Designing an antibody against a Pseudonocardia cupin protein

The target is an (S)-ureidoglycine aminohydrolase cupin domain-containing protein from Pseudonocardia, possibly just one domain of it. The site is a patch of strands with an adjoining loop, mixing charged side chains with several threonines.

Target sequence: MSQLLGNAFSAELDWKPKTPTLRTGARYLDSLTADTAVDVWGAEVGEYEGVTADEIFVVLEGKAEVTFHRTGETIVIGPGDIVRLFAGDTDTWRTIETIRKVSFYVPPVESGS

The binder is an antibody Fv with a heavy chain (HC) and a light chain (LC).

Starting design: VH: QVQLQHSGGGLEQPGGSLRISCAASGFDFSKFALSWVRQAPGKGLQWVSTILASGDSTHYADSVRGRFTVSRDTSKNMVYLQMNSLRVEDTALYYCVKQDAEQSFWGQGTLVTVSS VL: DIQMTQSPATLSVSPGETVTLSCRASQSIINGVAWYRHKAGQAPMILVSGASTRPSGAPARFSGSGYGTEFTLTITSLQSEDFAVYYCLQDYSLRRTFGQGTKVEVK

Every structure and binding outcome here is a computed prediction, not an assay result. Numbering runs sequentially along each chain. Binder residues carry HC or LC, and unprefixed residues are the target's. Each mutant is built from, and compared with, the best design so far: the incumbent.

1. What does HC S57K do in CDR-H2? The predicted effect is strongly negative. The serine hydrogen-bonds to E47, and the mutant cannot be placed reliably on the target. Lysine complements glutamate in charge, but may be too long here, or repelled by nearby R94.

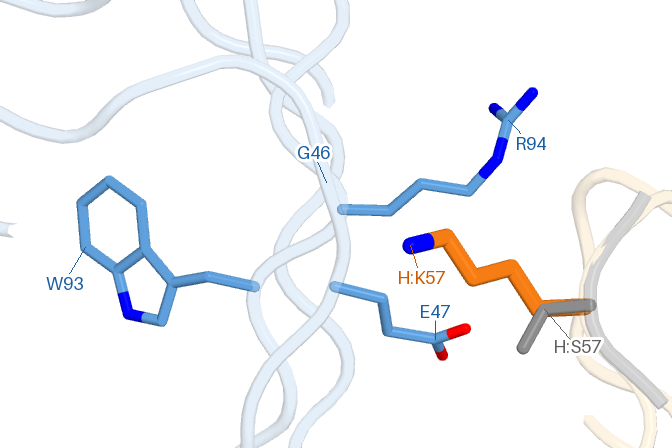
HC S57K overlaid on the earlier pose near E47 and R94, with the old side chain gray, the new one orange and target residues blue. Only one of the repeated predictions is pictured each time, with dashes for its possible hydrogen bonds; the text follows the consensus of the predictions, so the two can differ.

2. How does LC Y92L fare in CDR-L3? It is expected to hurt. Leucine keeps the tyrosine's backbone hydrogen bonds to H69 and T90 and still lies against T90, but trades V51 for D89. LC D91 also loses its packing with R70. The ring's reach to hydrophobic V51 may be what is missed.

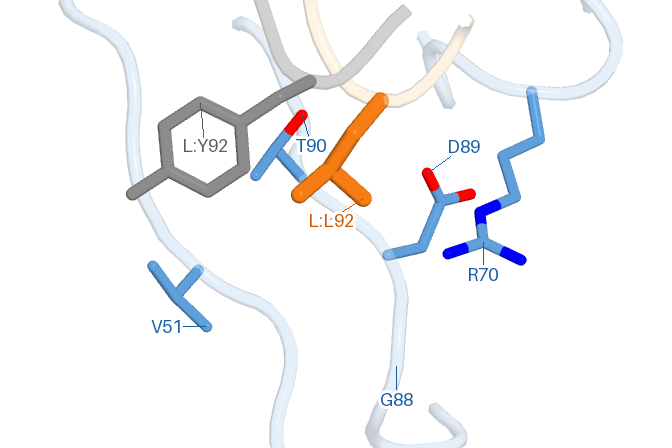
LC Y92L with V51, D89 and T90.

3. What comes of HC L52F in CDR-H2? A large predicted loss follows. Leucine rests against T67, whereas phenylalanine leaves the binding pose uncertain. A rigid ring is probably too bulky for this space.

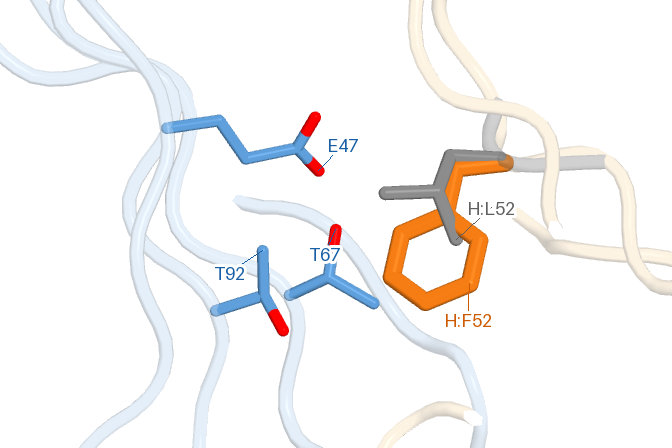
HC L52F overlaid on the earlier pose near E47, T67 and T92.

4. What about HC Q99E and HC D100Q in CDR-H3, with LC R96D in CDR-L3? Together they are expected to hurt badly. The original HC residues only graze R70 and T71, while LC R96 hydrogen-bonds to the H69 backbone. No dependable pose emerges. Aspartate cannot replace arginine as a donor, a plausible cause that this combination cannot isolate.

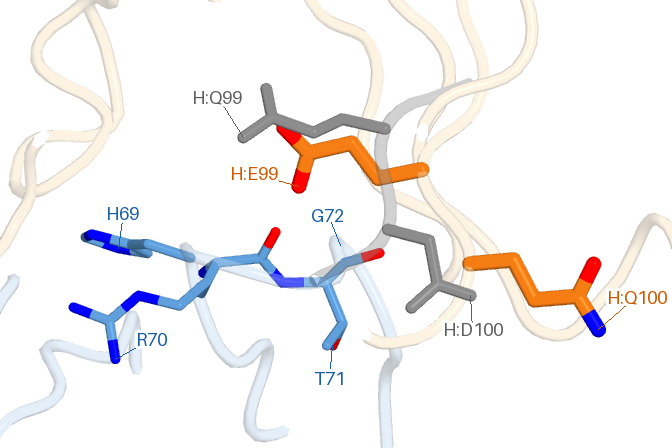
HC Q99E and HC D100Q overlaid on the earlier pose beside H69, R70 and T71.

5. What happens with LC L94I in CDR-L3? The predicted effect is positive, and this mutant becomes the incumbent. Leucine contacts H69 and T92. Isoleucine keeps only H69 of the two but adds a backbone hydrogen bond to E49, while LC I30 slips off G88. Branching nearer the backbone may position the loop for that new bond.

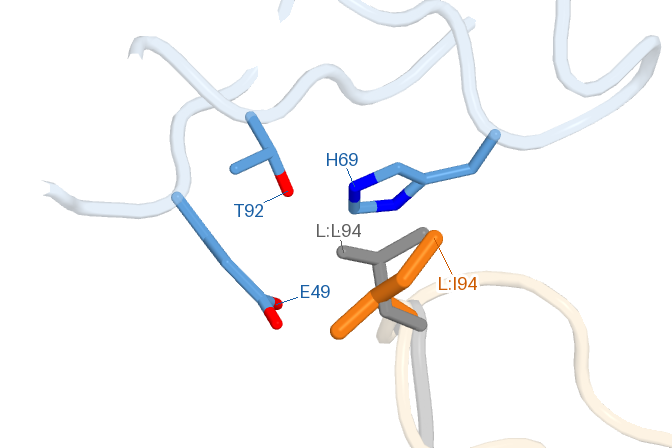
LC L94I with E49, H69 and T92.

6. How do HC D56V in CDR-H2 and LC D91Y in CDR-L3 fare together? They bring a predicted gain, and both are carried forward. Valine gives up the salt bridge to R94 but still nestles against it. Tyrosine lies against R70, which the aspartate only brushes in the previous incumbent. R70 loses a hydrogen bond from LC N31, yet gains a backbone hydrogen bond with HC A101 and a salt bridge with HC E102. Aromatic rings suit arginine's flat end, so better enclosure of R70 may explain the gain, though neither substitution is tested alone.

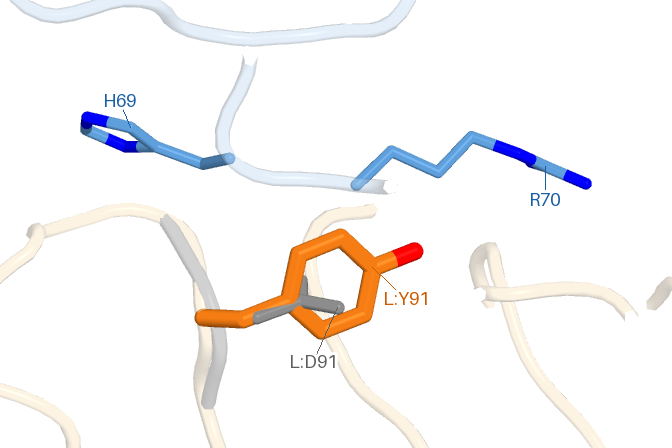
LC D91Y with H69 and R70.

7. What follows from HC K31T in CDR-H1, HC S54Y in CDR-H2 and LC R95T in CDR-L3? The predicted loss is large. In the incumbent, HC K31 pairs its backbone with T74, HC S54 hydrogen-bonds to E65, and LC R95 scarcely meets E49. The mutant's placement is unresolved. Crowding by tyrosine near E65 is one possible cause.

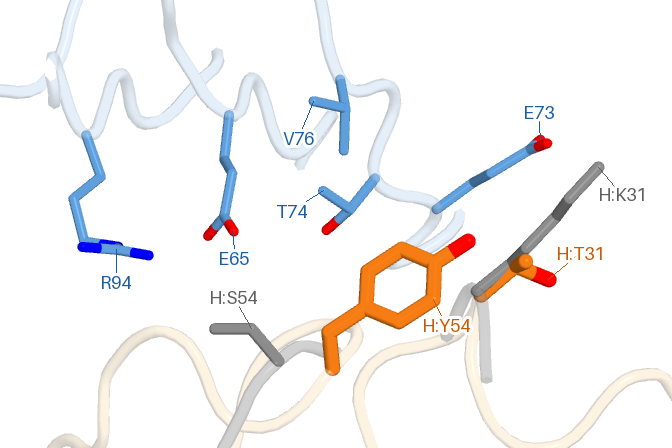
HC S54Y and HC K31T overlaid on the earlier pose near E65 and T74.

8. What do HC A53S and HC S57L in CDR-H2 do alongside LC Y92W? Their predicted effect is sharply negative. The new serine adds a hydrogen bond to alanine's contact with T74. Leucine touches E47 and R94 but cannot keep the hydrogen bond to E47. Tryptophan stays on T90 while leaving V51 and H69 for G88 and D89, and LC S93 and LC I94 lose their hydrogen bonds to E49. These scattered losses appear to outweigh the one new bond.

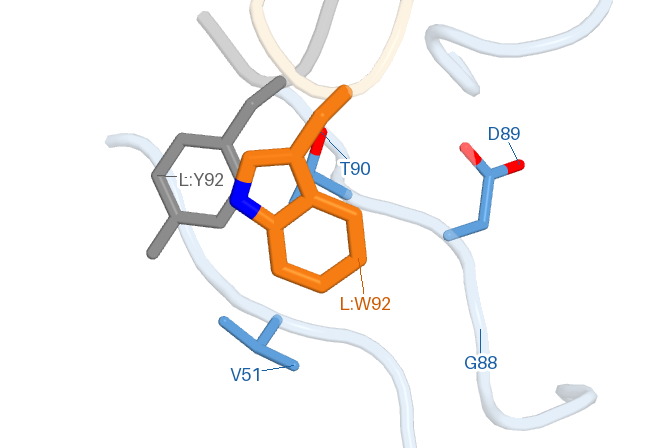
LC Y92W with V51, G88, D89 and T90.

9. And HC S57Q with LC Y92T? This pair is expected to hurt considerably. Glutamine keeps the hydrogen bond to E47 and presses against E47 and R94. Threonine retains the backbone bonds and the T90 contact, but misses V51. Also lost are the hydrogen bonds of HC S54 to E65 and HC H59 to E47, and the HC E102 salt bridge. The longer glutamine may displace its neighbors, though the blame could be shared.

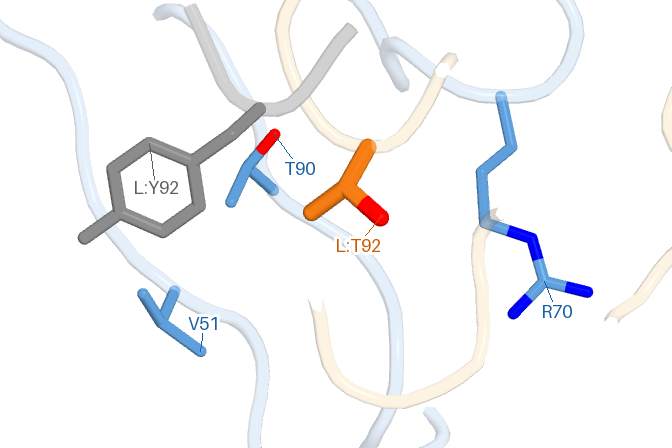
LC Y92T with V51, R70 and T90.

10. What does LC S93A do in CDR-L3? Predicted binding is essentially unchanged, so the incumbent stays. Serine's hydrogen bond to E49 disappears, and alanine only skims E49 and H69. That bond seems to add little, perhaps because water serves the glutamate equally well.

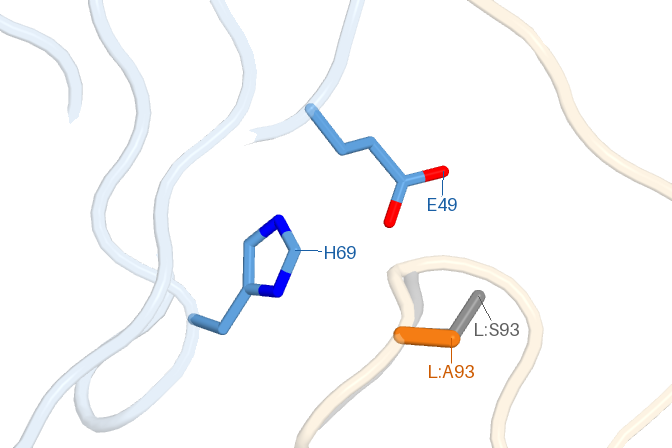
LC S93A with E49 and H69.

11. How does LC S93A fare alongside HC H59Y in CDR-H2 and HC Q99F in CDR-H3? The trio is expected to help and becomes the incumbent. Tyrosine hydrogen-bonds to E47, as histidine does. Phenylalanine, like glutamine, has only glancing contact with R70, T71 and G72, and alanine again drops the bond to E49. Since LC S93A alone is neutral, the HC substitutions probably contribute, but the contacts do not show how.

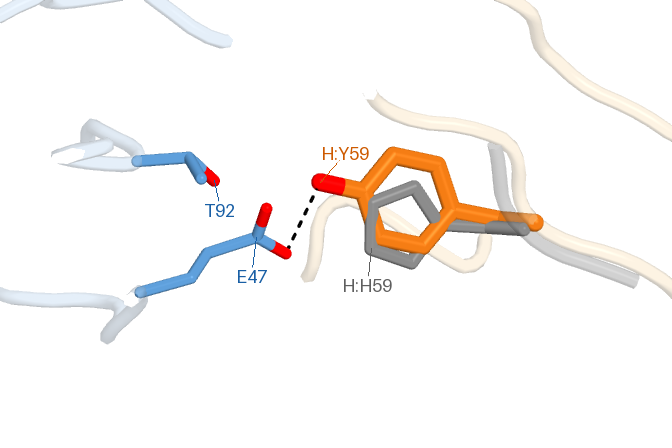
HC H59Y with E47 and T92.

12. What about HC F32Y in CDR-H1 with HC D100G in CDR-H3? The outcome is a large predicted loss. Phenylalanine lies against E73 and aspartate against T71, while the mutant has no trustworthy pose. The added hydroxyl may fit poorly, or glycine may loosen the loop as it removes a contact.

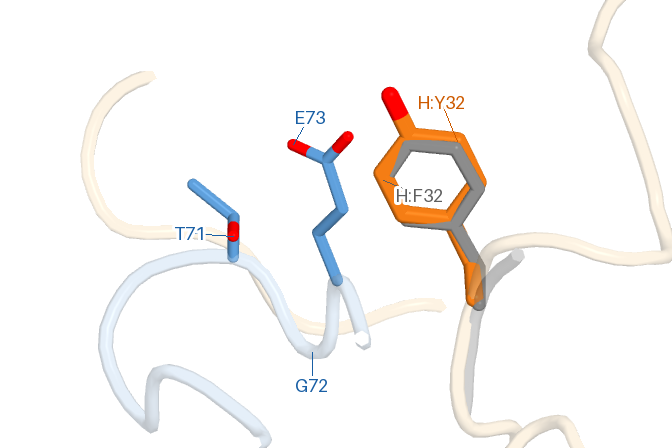
HC F32Y overlaid on the earlier pose near T71, G72 and E73.

13. What happens when HC K31H joins LC Y92W? The predicted effect is neutral, and neither is kept. Histidine preserves the pairing with T74, which uses only backbone atoms. Tryptophan this time reproduces tyrosine's contacts with V51 and T90 and both backbone bonds. It therefore seems tolerable in this setting, and may not be the main problem in mutant 8.

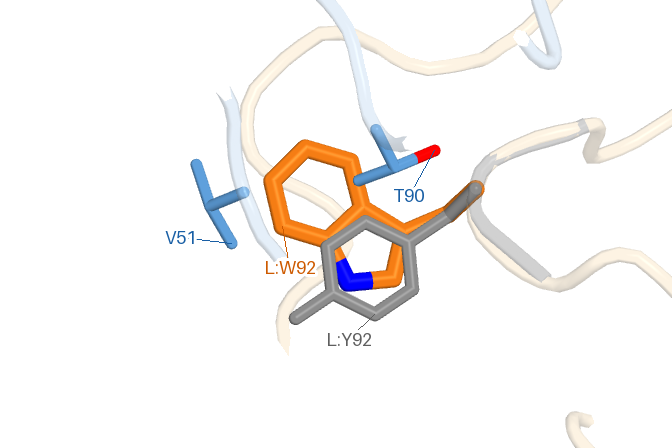
LC Y92W with V51 and T90.

14. What comes of HC S57F with LC Y91L? A steep predicted loss results. The substitutions remove the hydroxyl that bonds to E47 and the ring that lies against R70, and the pose becomes uncertain. Either could matter, but every larger residue tried at HC 57 appears in a much poorer mutant, suggesting limited room.

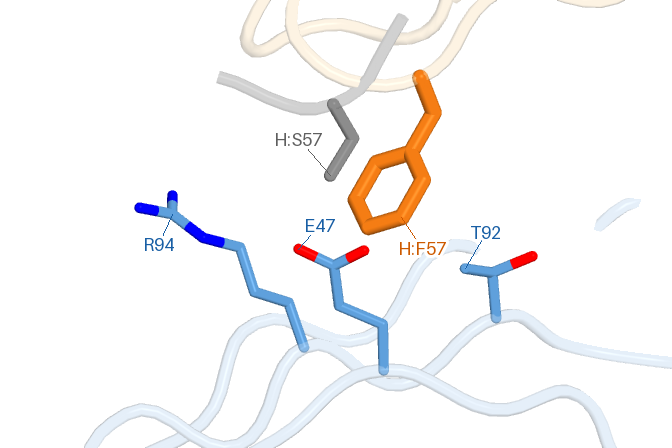
HC S57F overlaid on the earlier pose near E47, T92 and R94.

15. How do LC I30Y in CDR-L1 and LC I94F fare? They are expected to hurt greatly. LC I30 touches G88 in the incumbent, whereas tyrosine meets V51. Phenylalanine keeps the backbone bond to E49 and the H69 contact, but shifts its other packing from E49 to T67. The two rings may be too bulky to seat well.

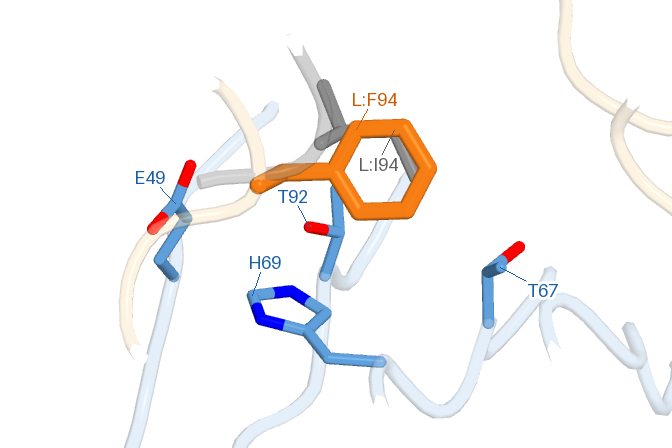
LC I94F with E49, T67 and H69.

16. What does LC I30Y do alone? The predicted effect is negative. Tyrosine touches G88, as isoleucine does, but LC Y92 loses V51, again pointing to the value of that contact. The loss is smaller than in mutant 15, suggesting that LC I94F adds to the harm there.

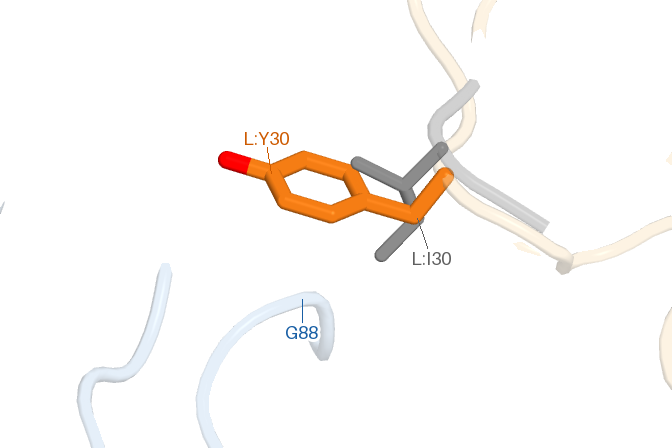
LC I30Y near G88, with the earlier binder overlaid on the new pose.

The best design overall is mutant 11, a large predicted gain over the start with a confidently modelled interface. It carries HC D56V, HC H59Y and HC Q99F, together with LC D91Y, LC S93A and LC L94I.

Final design: VH: QVQLQHSGGGLEQPGGSLRISCAASGFDFSKFALSWVRQAPGKGLQWVSTILASGVSTYYADSVRGRFTVSRDTSKNMVYLQMNSLRVEDTALYYCVKFDAEQSFWGQGTLVTVSS VL: DIQMTQSPATLSVSPGETVTLSCRASQSIINGVAWYRHKAGQAPMILVSGASTRPSGAPARFSGSGYGTEFTLTITSLQSEDFAVYYCLQYYAIRRTFGQGTKVEVK

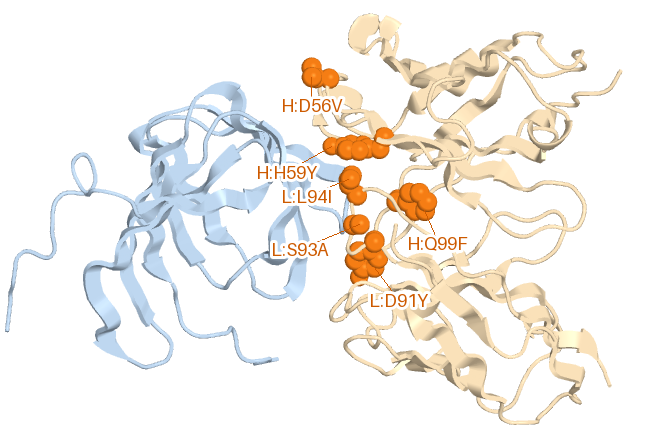
The final complex, with the target pale blue, the binder pale orange and side chains that differ from the start as orange spheres.

For this target, the predictions favor a binder that holds the H69–T74 stretch through backbone hydrogen bonds, made by HC K31, HC A33, HC A101 and LC Y92, with LC R96 donating to the H69 backbone. They favor a large aromatic at LC 92 reaching V51 and T90, and isoleucine at LC 94 beside E49 and H69. In CDR-H2, they favor leucine at HC 52 against T67 and small hydrogen-bonding serines at HC 57 and, less certainly, HC 54, facing E47 and E65.

Tyrosine at LC 91 against R70, tyrosine at HC 59 bonding to E47, valine at HC 56 against R94 and phenylalanine at HC 99 are favored only as parts of combinations. The salt bridge to R94 and the LC 93 hydrogen bond to E49 appear dispensable. The predictions argue against extra bulk at HC 52, HC 57, LC 30 and probably LC 94, against shrinking LC 92, and against choosing a side chain for its charge alone.